# Design review: a minibinder against a BrnT family toxin

The target is a BrnT family toxin from Dyadobacter.

Target sequence: MHIILVDLQLAPLNFDWDKGNERKSEEKHQILNIEAESTFRDLDRLILISNRSREVRFLCIGTSFLKRILTSYFLVRDGKVRIIGTRVAREKEKELYCKSK

Starting binder sequence: SEEEEIDRALRLFRRMLVAALVFSEDEGARRRAEEALELYDSESPEELREKVREVRRESGGRISSLEAVLRALGSPRRREALSSAFDSFFEDQ

All structures and effects on binding described here are computed, not measured.

## 1. M16R, F23D, A85M

In the starting binder, F23 rests against target M1, I3, K92 and L96, while M16 grazes target L5 and A85 grazes target I4. Placed in this design, M16R, F23D and A85M shift predicted binding very unfavorably.

No reliable pose emerges, and the starting design stays. Putting a carboxylate among largely nonpolar neighbors is a plausible cause, although the other edits may contribute.

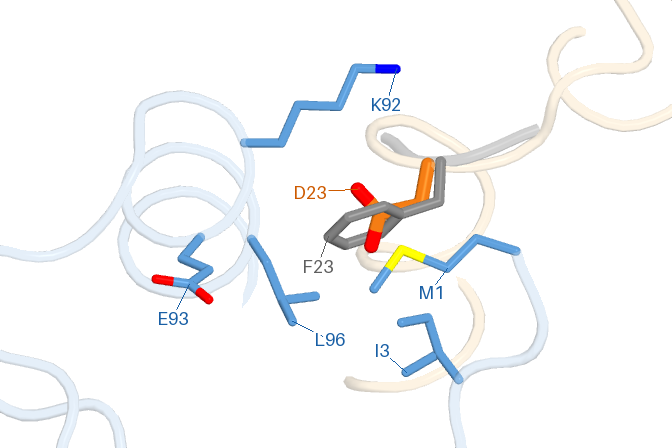
F23D is overlaid on the earlier pose, with the old side chain gray, the new one orange, and target M1, I3, K92, E93 and L96 blue. Only one of the repeated predictions is pictured each time, with dashes for its possible hydrogen bonds; the text goes by what most predictions agree on, which may be fewer bonds.

## 2. R15G, V18L, F89R

Binder R15 contacts target L46, V18 meets target L96, K99 and S100, and F89 covers target V6 and I49. The predicted effect of R15G, V18L and F89R on binding is strongly detrimental.

The binder cannot be placed with confidence. Glycine may destabilize helix 1, and R89 brings a charge to a hydrophobic patch.

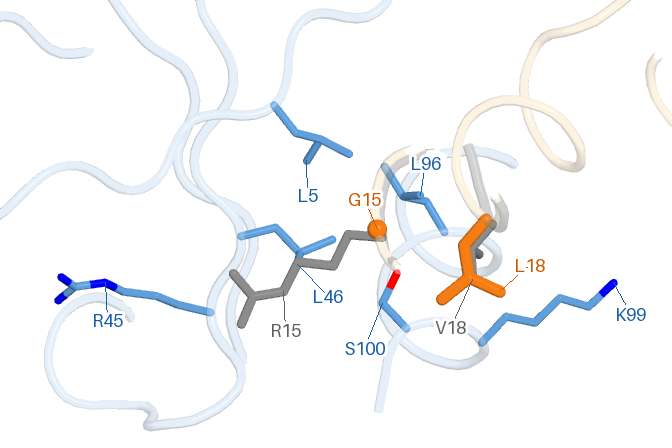
V18L and R15G are overlaid on the earlier pose beside target L5, L46, L96, K99 and S100.

## 3. V18I, E91V

Binder V18, in helix 1, lies against target L96, K99 and S100, whereas the binder's loop residue E91 has no lasting contact. The V18I, E91V variant behaves as an improved binder in the prediction and becomes the best design so far.

I18 keeps the same partners, and V91 makes no consistent contact. Binder R15 gains packing with target L5 and S100, and A85 with target I4, while R14 loses its hydrogen bond to the target K99 backbone. Isoleucine's extra carbon may fill the space beside the target helix better, but the two edits are not tested separately.

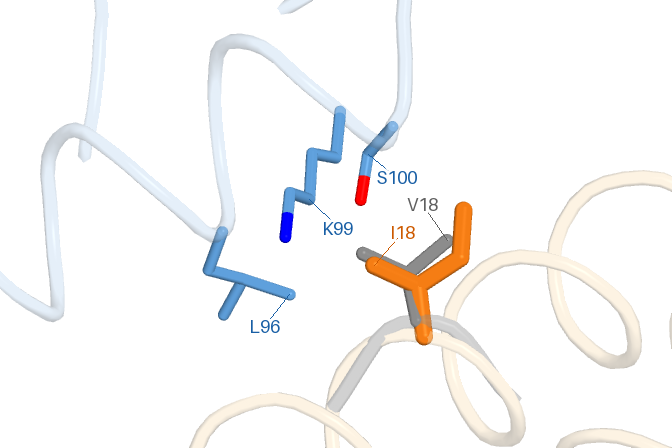
V18I is shown with target L96, K99 and S100.

## 4. R15L, F23K, F89Y

Binder R15 now touches target L5, L46 and S100 and hydrogen-bonds to the backbone of target D44 and R45. F23 meets target I3, K92 and L96, and F89 meets target V6, I49, V56 and F58. Seemingly, the R15L, F23K, F89Y variant's predicted affinity is far lower than that of the best design so far.

Its pose is uncertain. Leucine cannot supply arginine's side-chain hydrogen bonds, and lysine again puts a charge at position 23; either could matter.

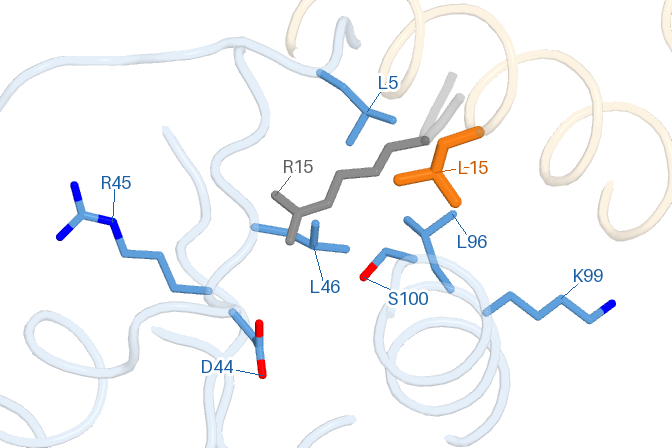
R15L is shown among target L5, D44, R45, L46 and S100.

## 5. R8H, F86H

Binder R8 forms a salt bridge with target D7, and F86, in helix 5, leans on target I4. Assessed with R8H and F86H, the binder is predicted to underperform the best design so far.

H8 only brushes target D7. H86 contacts target I3 and I4 and hydrogen-bonds to the I3 backbone, but the binder moves, and its R15, A19 and A85 lose packing with target L5, I3 and I4, respectively. The new hydrogen bond probably does not repay the lost salt bridge and packing.

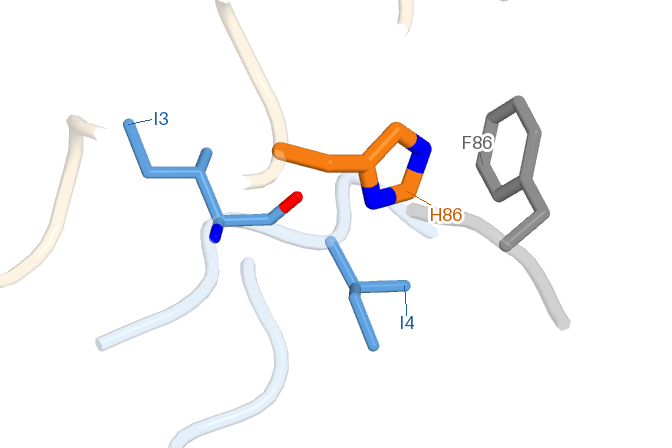
F86H is shown beside target I3 and I4, with the old binder overlaid on the new pose.

## 6. R8Y, F23Y, F86L

Binder R8 pairs with target D7, F23 sits against target I3, K92 and L96, and F86 touches target I4. When placed in the best design so far, R8Y, F23Y and F86L shift computed binding sharply for the worse.

There is no dependable pose to inspect. Y8 cannot form the salt bridge, and even an added hydroxyl may be unwelcome at position 23.

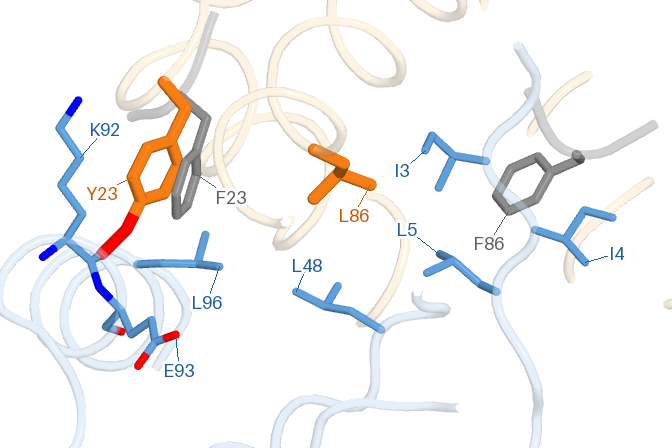
F23Y and F86L are shown with target I3, I4, L5, K92 and L96.

## 7. R15K, I18Y, A85F

Binder R15 reaches target L5, L46, S100 and the D44 and R45 backbone. I18 contacts target L96, K99 and S100, and A85 contacts target I4. The modelled effect of R15K, I18Y and A85F on binding is severely detrimental.

The complex has no trustworthy arrangement. Two new aromatic rings may crowd sites that suit smaller residues, and lysine offers fewer hydrogen-bonding options than arginine.

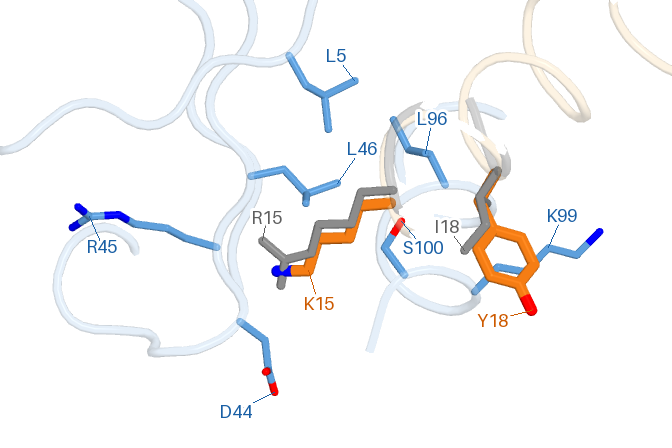
R15K and I18Y are overlaid on the earlier pose near target D44, R45, L46, L96, K99 and S100.

## 8. V22I, D87S, S88Q

Binder V22 touches target K92 and E95, while D87 and S88, in binder helix 5, have no persistent partners on the target. The V22I, D87S, S88Q variant is predicted to behave as an improved binder, and all three edits carry forward.

I22 keeps both contacts and adds target L96, although I18 loses target S100. S87 and Q88 still make no regular contact. Fuller nonpolar packing along the target helix is the likeliest explanation, but indirect help from the helix 5 edits remains possible.

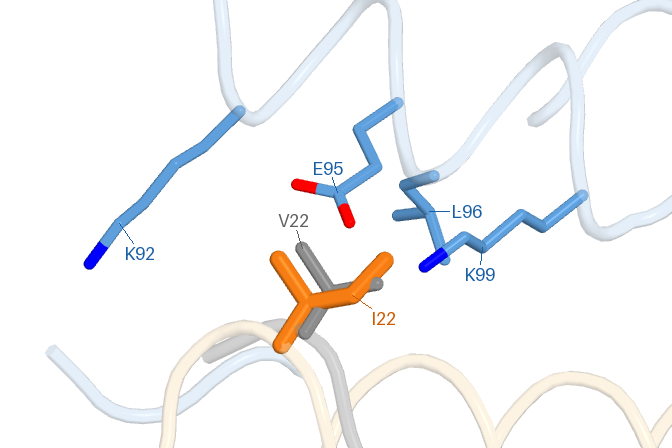
V22I is shown with target K92, E95, L96 and K99.

## 9. R15H, F86Y, F89Y

Binder R15 contacts target L5, L46 and S100 and now hydrogen-bonds to the S100 backbone. F86 meets target I4, and F89 covers target V6, I49, V56 and F58. The R15H, F86Y, F89Y variant's computed affinity appears lower than that of the best design so far.

H15 keeps the hydrogen bond but loses target L5. Y86 trades target I4 for V6 and a hydrogen bond to the L5 backbone, while Y89 loses target V6. The hydroxyls may draw the rings away from better hydrophobic packing.

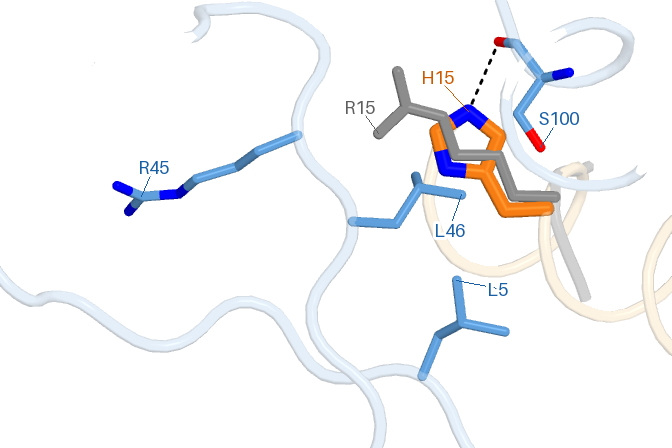
R15H is shown with target L5, R45, L46 and S100.

## 10. R15D, F23G

Binder R15 spans target L5, L46 and S100, and F23 nestles among target M1, I3, K92 and L96. Assessed with R15D and F23G, the binder is expected to underperform the best design so far by a wide margin.

No convincing pose is found. Glycine removes the ring's entire packing surface, and both new residues are poor helix formers, so the interface and helix 1 may suffer together.

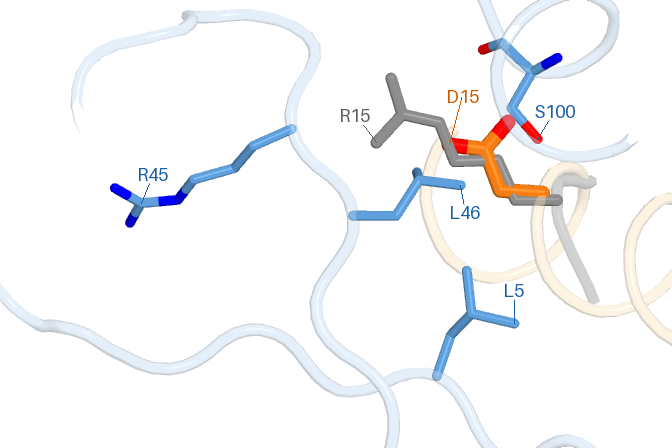
R15D is overlaid on the earlier pose beside target L5, R45, L46 and S100.

## 11. L12Y, M16T, P45D

Binder L12 lies on target L5 and V6, and M16 on target I4 and L5. P45, in binder helix 3, has no stable contact. Introduced into the best design so far, L12Y, M16T and P45D shift predicted binding very unfavorably.

Y12 retains only target L5, T16 skims that same residue, and D45 remains unengaged. The binder moves, separating R15 from target L5, A85 from target I4 and F89 from target I49. A rigid ring at position 12 may fit poorly and displace both contact helices.

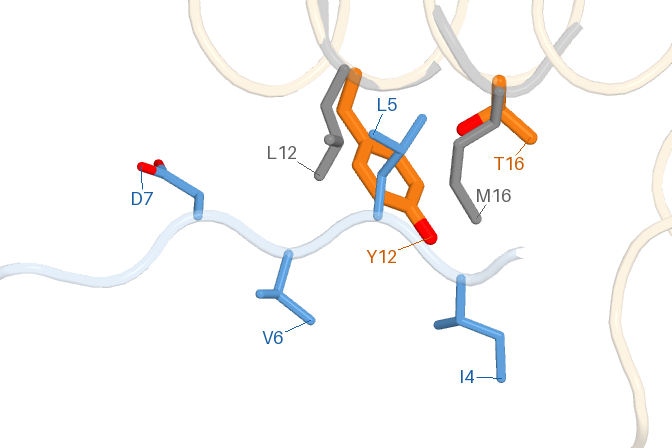
L12Y and M16T are shown with target I4, L5, V6 and D7.

## 12. R14P, F89M

Binder R14 makes only glancing contact with target K99, while F89 sits on target V6, I49, V56 and F58. The computed effect of R14P and F89M on binding is highly detrimental.

The binder's placement is unreliable. Proline lacks the backbone NH that a helix needs and probably distorts helix 1, so this result says little about methionine at position 89.

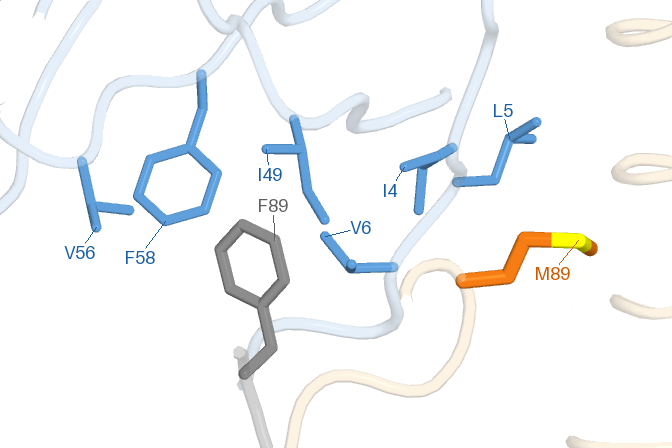
F89M is overlaid on the earlier pose near target V6, I49, V56 and F58.

## 13. R14Q, F23R

Binder R14 just reaches target K99, and F23 contacts target M1, I3, K92 and L96. In the prediction, the R14Q, F23R variant behaves as a badly compromised binder.

No pose is well supported. Because R14 contributes little contact here, exchanging the hydrophobic ring at position 23 for a charged group is the more likely cause.

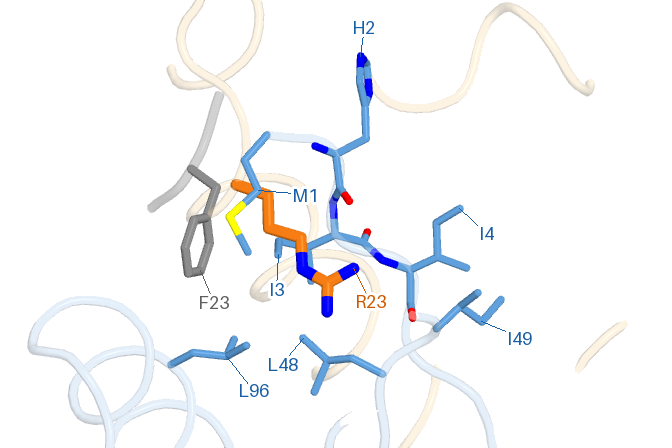
F23R is overlaid on the earlier pose beside target M1, I3, L48, I49 and L96.

## 14. L12Y, I22V, A85I

Binder L12 touches target L5 and V6, I22 touches target K92, E95 and L96, and A85 touches target I4. Seemingly, the L12Y, I22V, A85I variant's modelled affinity is much lower than that of the best design so far.

Y12 contacts target L5 and hydrogen-bonds to its backbone but again loses V6. V22 gives up target L96, while I85 keeps target I4. In the altered pose, F89 exchanges target V56 for I4, and R15 loses target L5 and its hydrogen bond to S100. Bulk at position 12 and reduced packing at 22 plausibly both contribute.

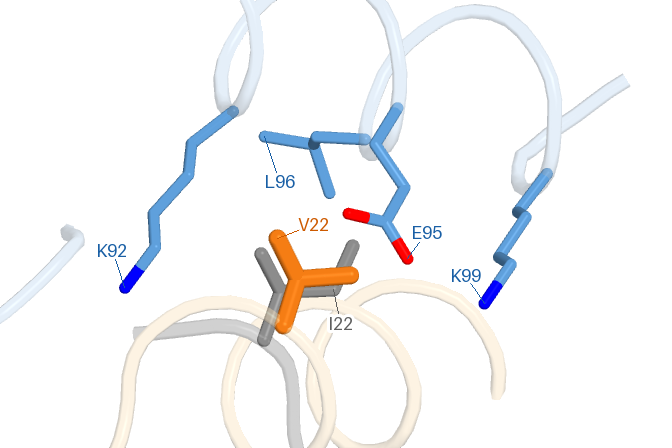
I22V is shown with target K92, E95, L96 and K99.

## 15. I22F, A85V, F89R

Binder I22 rests on target K92, E95 and L96, A85 on target I4, and F89 on target V6, I49, V56 and F58. Assessed with I22F, A85V and F89R, the binder falls far short of the best design so far in predicted binding.

The pose is too uncertain to assign contacts. R89 again places charge at a nonpolar patch, and F22 may be too large for its site.

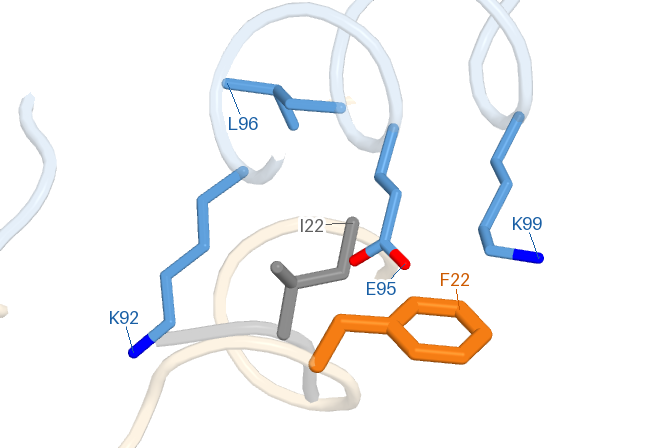
I22F is shown with target K92, E95, L96 and K99.

## 16. R15V, I22L, F86S

Binder R15 engages target L5, L46 and S100, I22 meets target K92, E95 and L96, and F86 covers target I4. Added to the best design so far, R15V, I22L and F86S shift expected binding steeply downward.

V15 keeps its packing partners and adds target L96, but loses the hydrogen bond to target S100. L22 retains target E95 and L96, with a backbone hydrogen bond replacing its packing against K92. S86 only grazes target M1 and I3. The binder repositions, and A85 loses target I4 while F89 loses target I49 and V56, suggesting that helix 5 loosens without the F86 ring.

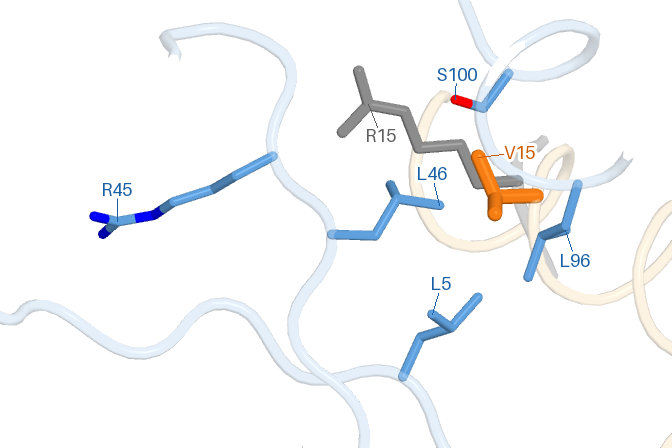
R15V is shown with target L5, R45, L46, L96 and S100.

## 17. R14I, I18Q, I22V

Binder R14 lightly touches target K99, I18 contacts target L96 and K99, and I22 contacts target K92, E95 and L96. The predicted effect of R14I, I18Q and I22V on binding is strongly detrimental.

No credible pose results. A polar residue at 18 and a shorter one at 22 probably erode the hydrophobic ridge facing the target helix.

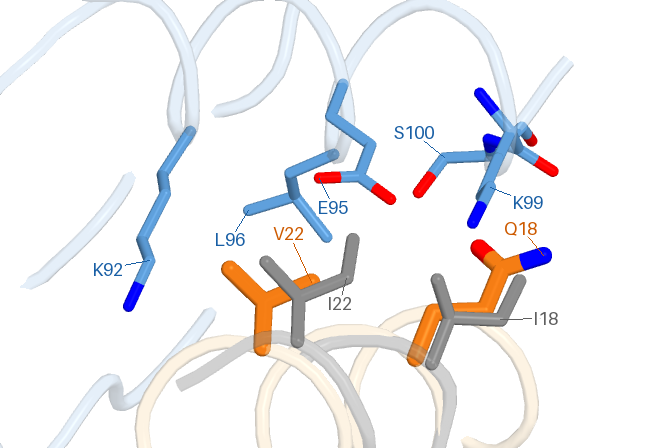
I22V and I18Q are overlaid on the earlier pose beside target K92, E95, L96, K99 and S100.

## 18. L12M, M16I, A29I

Binder L12 contacts target L5 and V6, and M16 contacts target I4 and L5. A29, in binder helix 2, has no sustained contact. The L12M, M16I, A29I variant is computed to behave as an improved binder, and its edits are kept.

M12 now lies against target V6 and D7, I16 only brushes target L5, and I29 remains unengaged. As the pose adjusts, the F89 backbone hydrogen-bonds to that of target L5, F90 settles against the same residue, and R14 regains its bond to the target K99 backbone. R15 loses target L5 and S100. Flexible methionine may permit a pose with better backbone pairing, but no edit is isolated.

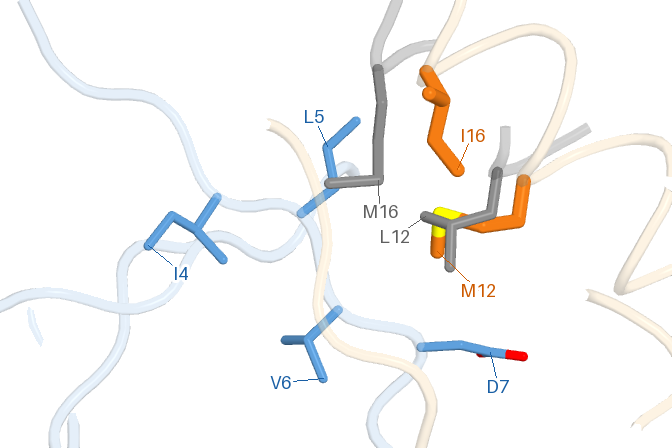
L12M and M16I are shown with target I4, L5, V6 and D7.

## The final design and what the target wants

Variant 18 is the best overall, with predicted binding far better than the start's and a confidently modelled interface. It carries L12M, M16I, V18I, V22I, A29I, D87S, S88Q and E91V.

Final binder sequence: SEEEEIDRALRMFRRILIAALIFSEDEGIRRRAEEALELYDSESPEELREKVREVRRESGGRISSLEAVLRALGSPRRREALSSAFSQFFVDQ

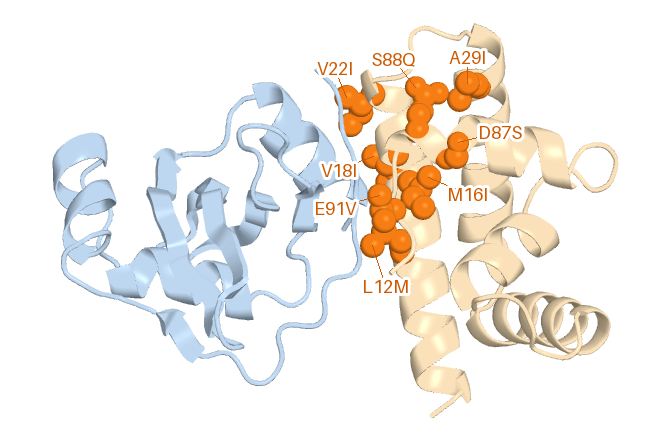
The final complex shows the target in pale blue and the binder in pale orange, with side chains that differ from the start as orange spheres.

The predictions favor a hydrophobic ridge on binder helix 1: isoleucines at 18 and 22 along the target helix from K92 to S100, and F23 bridging target M1, I3, K92 and L96. Nearby, they favor a flexible nonpolar residue at 12 against target V6 and D7, R15 against target L46, and R14 hydrogen-bonding to the backbone of target K99 and K101.

At the binder's other end, they favor keeping F86 and F89 within a largely nonpolar stretch. In the final complex, binder F89 and V91 both pair their backbones with target L5, F90 lies against that leucine, and V91 contacts target I4 and I49.

The predictions disfavor replacing F23, R15 or R8, putting charge at 89, adding aromatic bulk at 12, 18 or 22, enlarging A85, and placing glycine or proline in helix 1. New hydrogen bonds do not rescue variants 5, 9, 14 and 16, which all lose hydrophobic contacts. Every variant combines edits, so these preferences for individual positions remain inferences.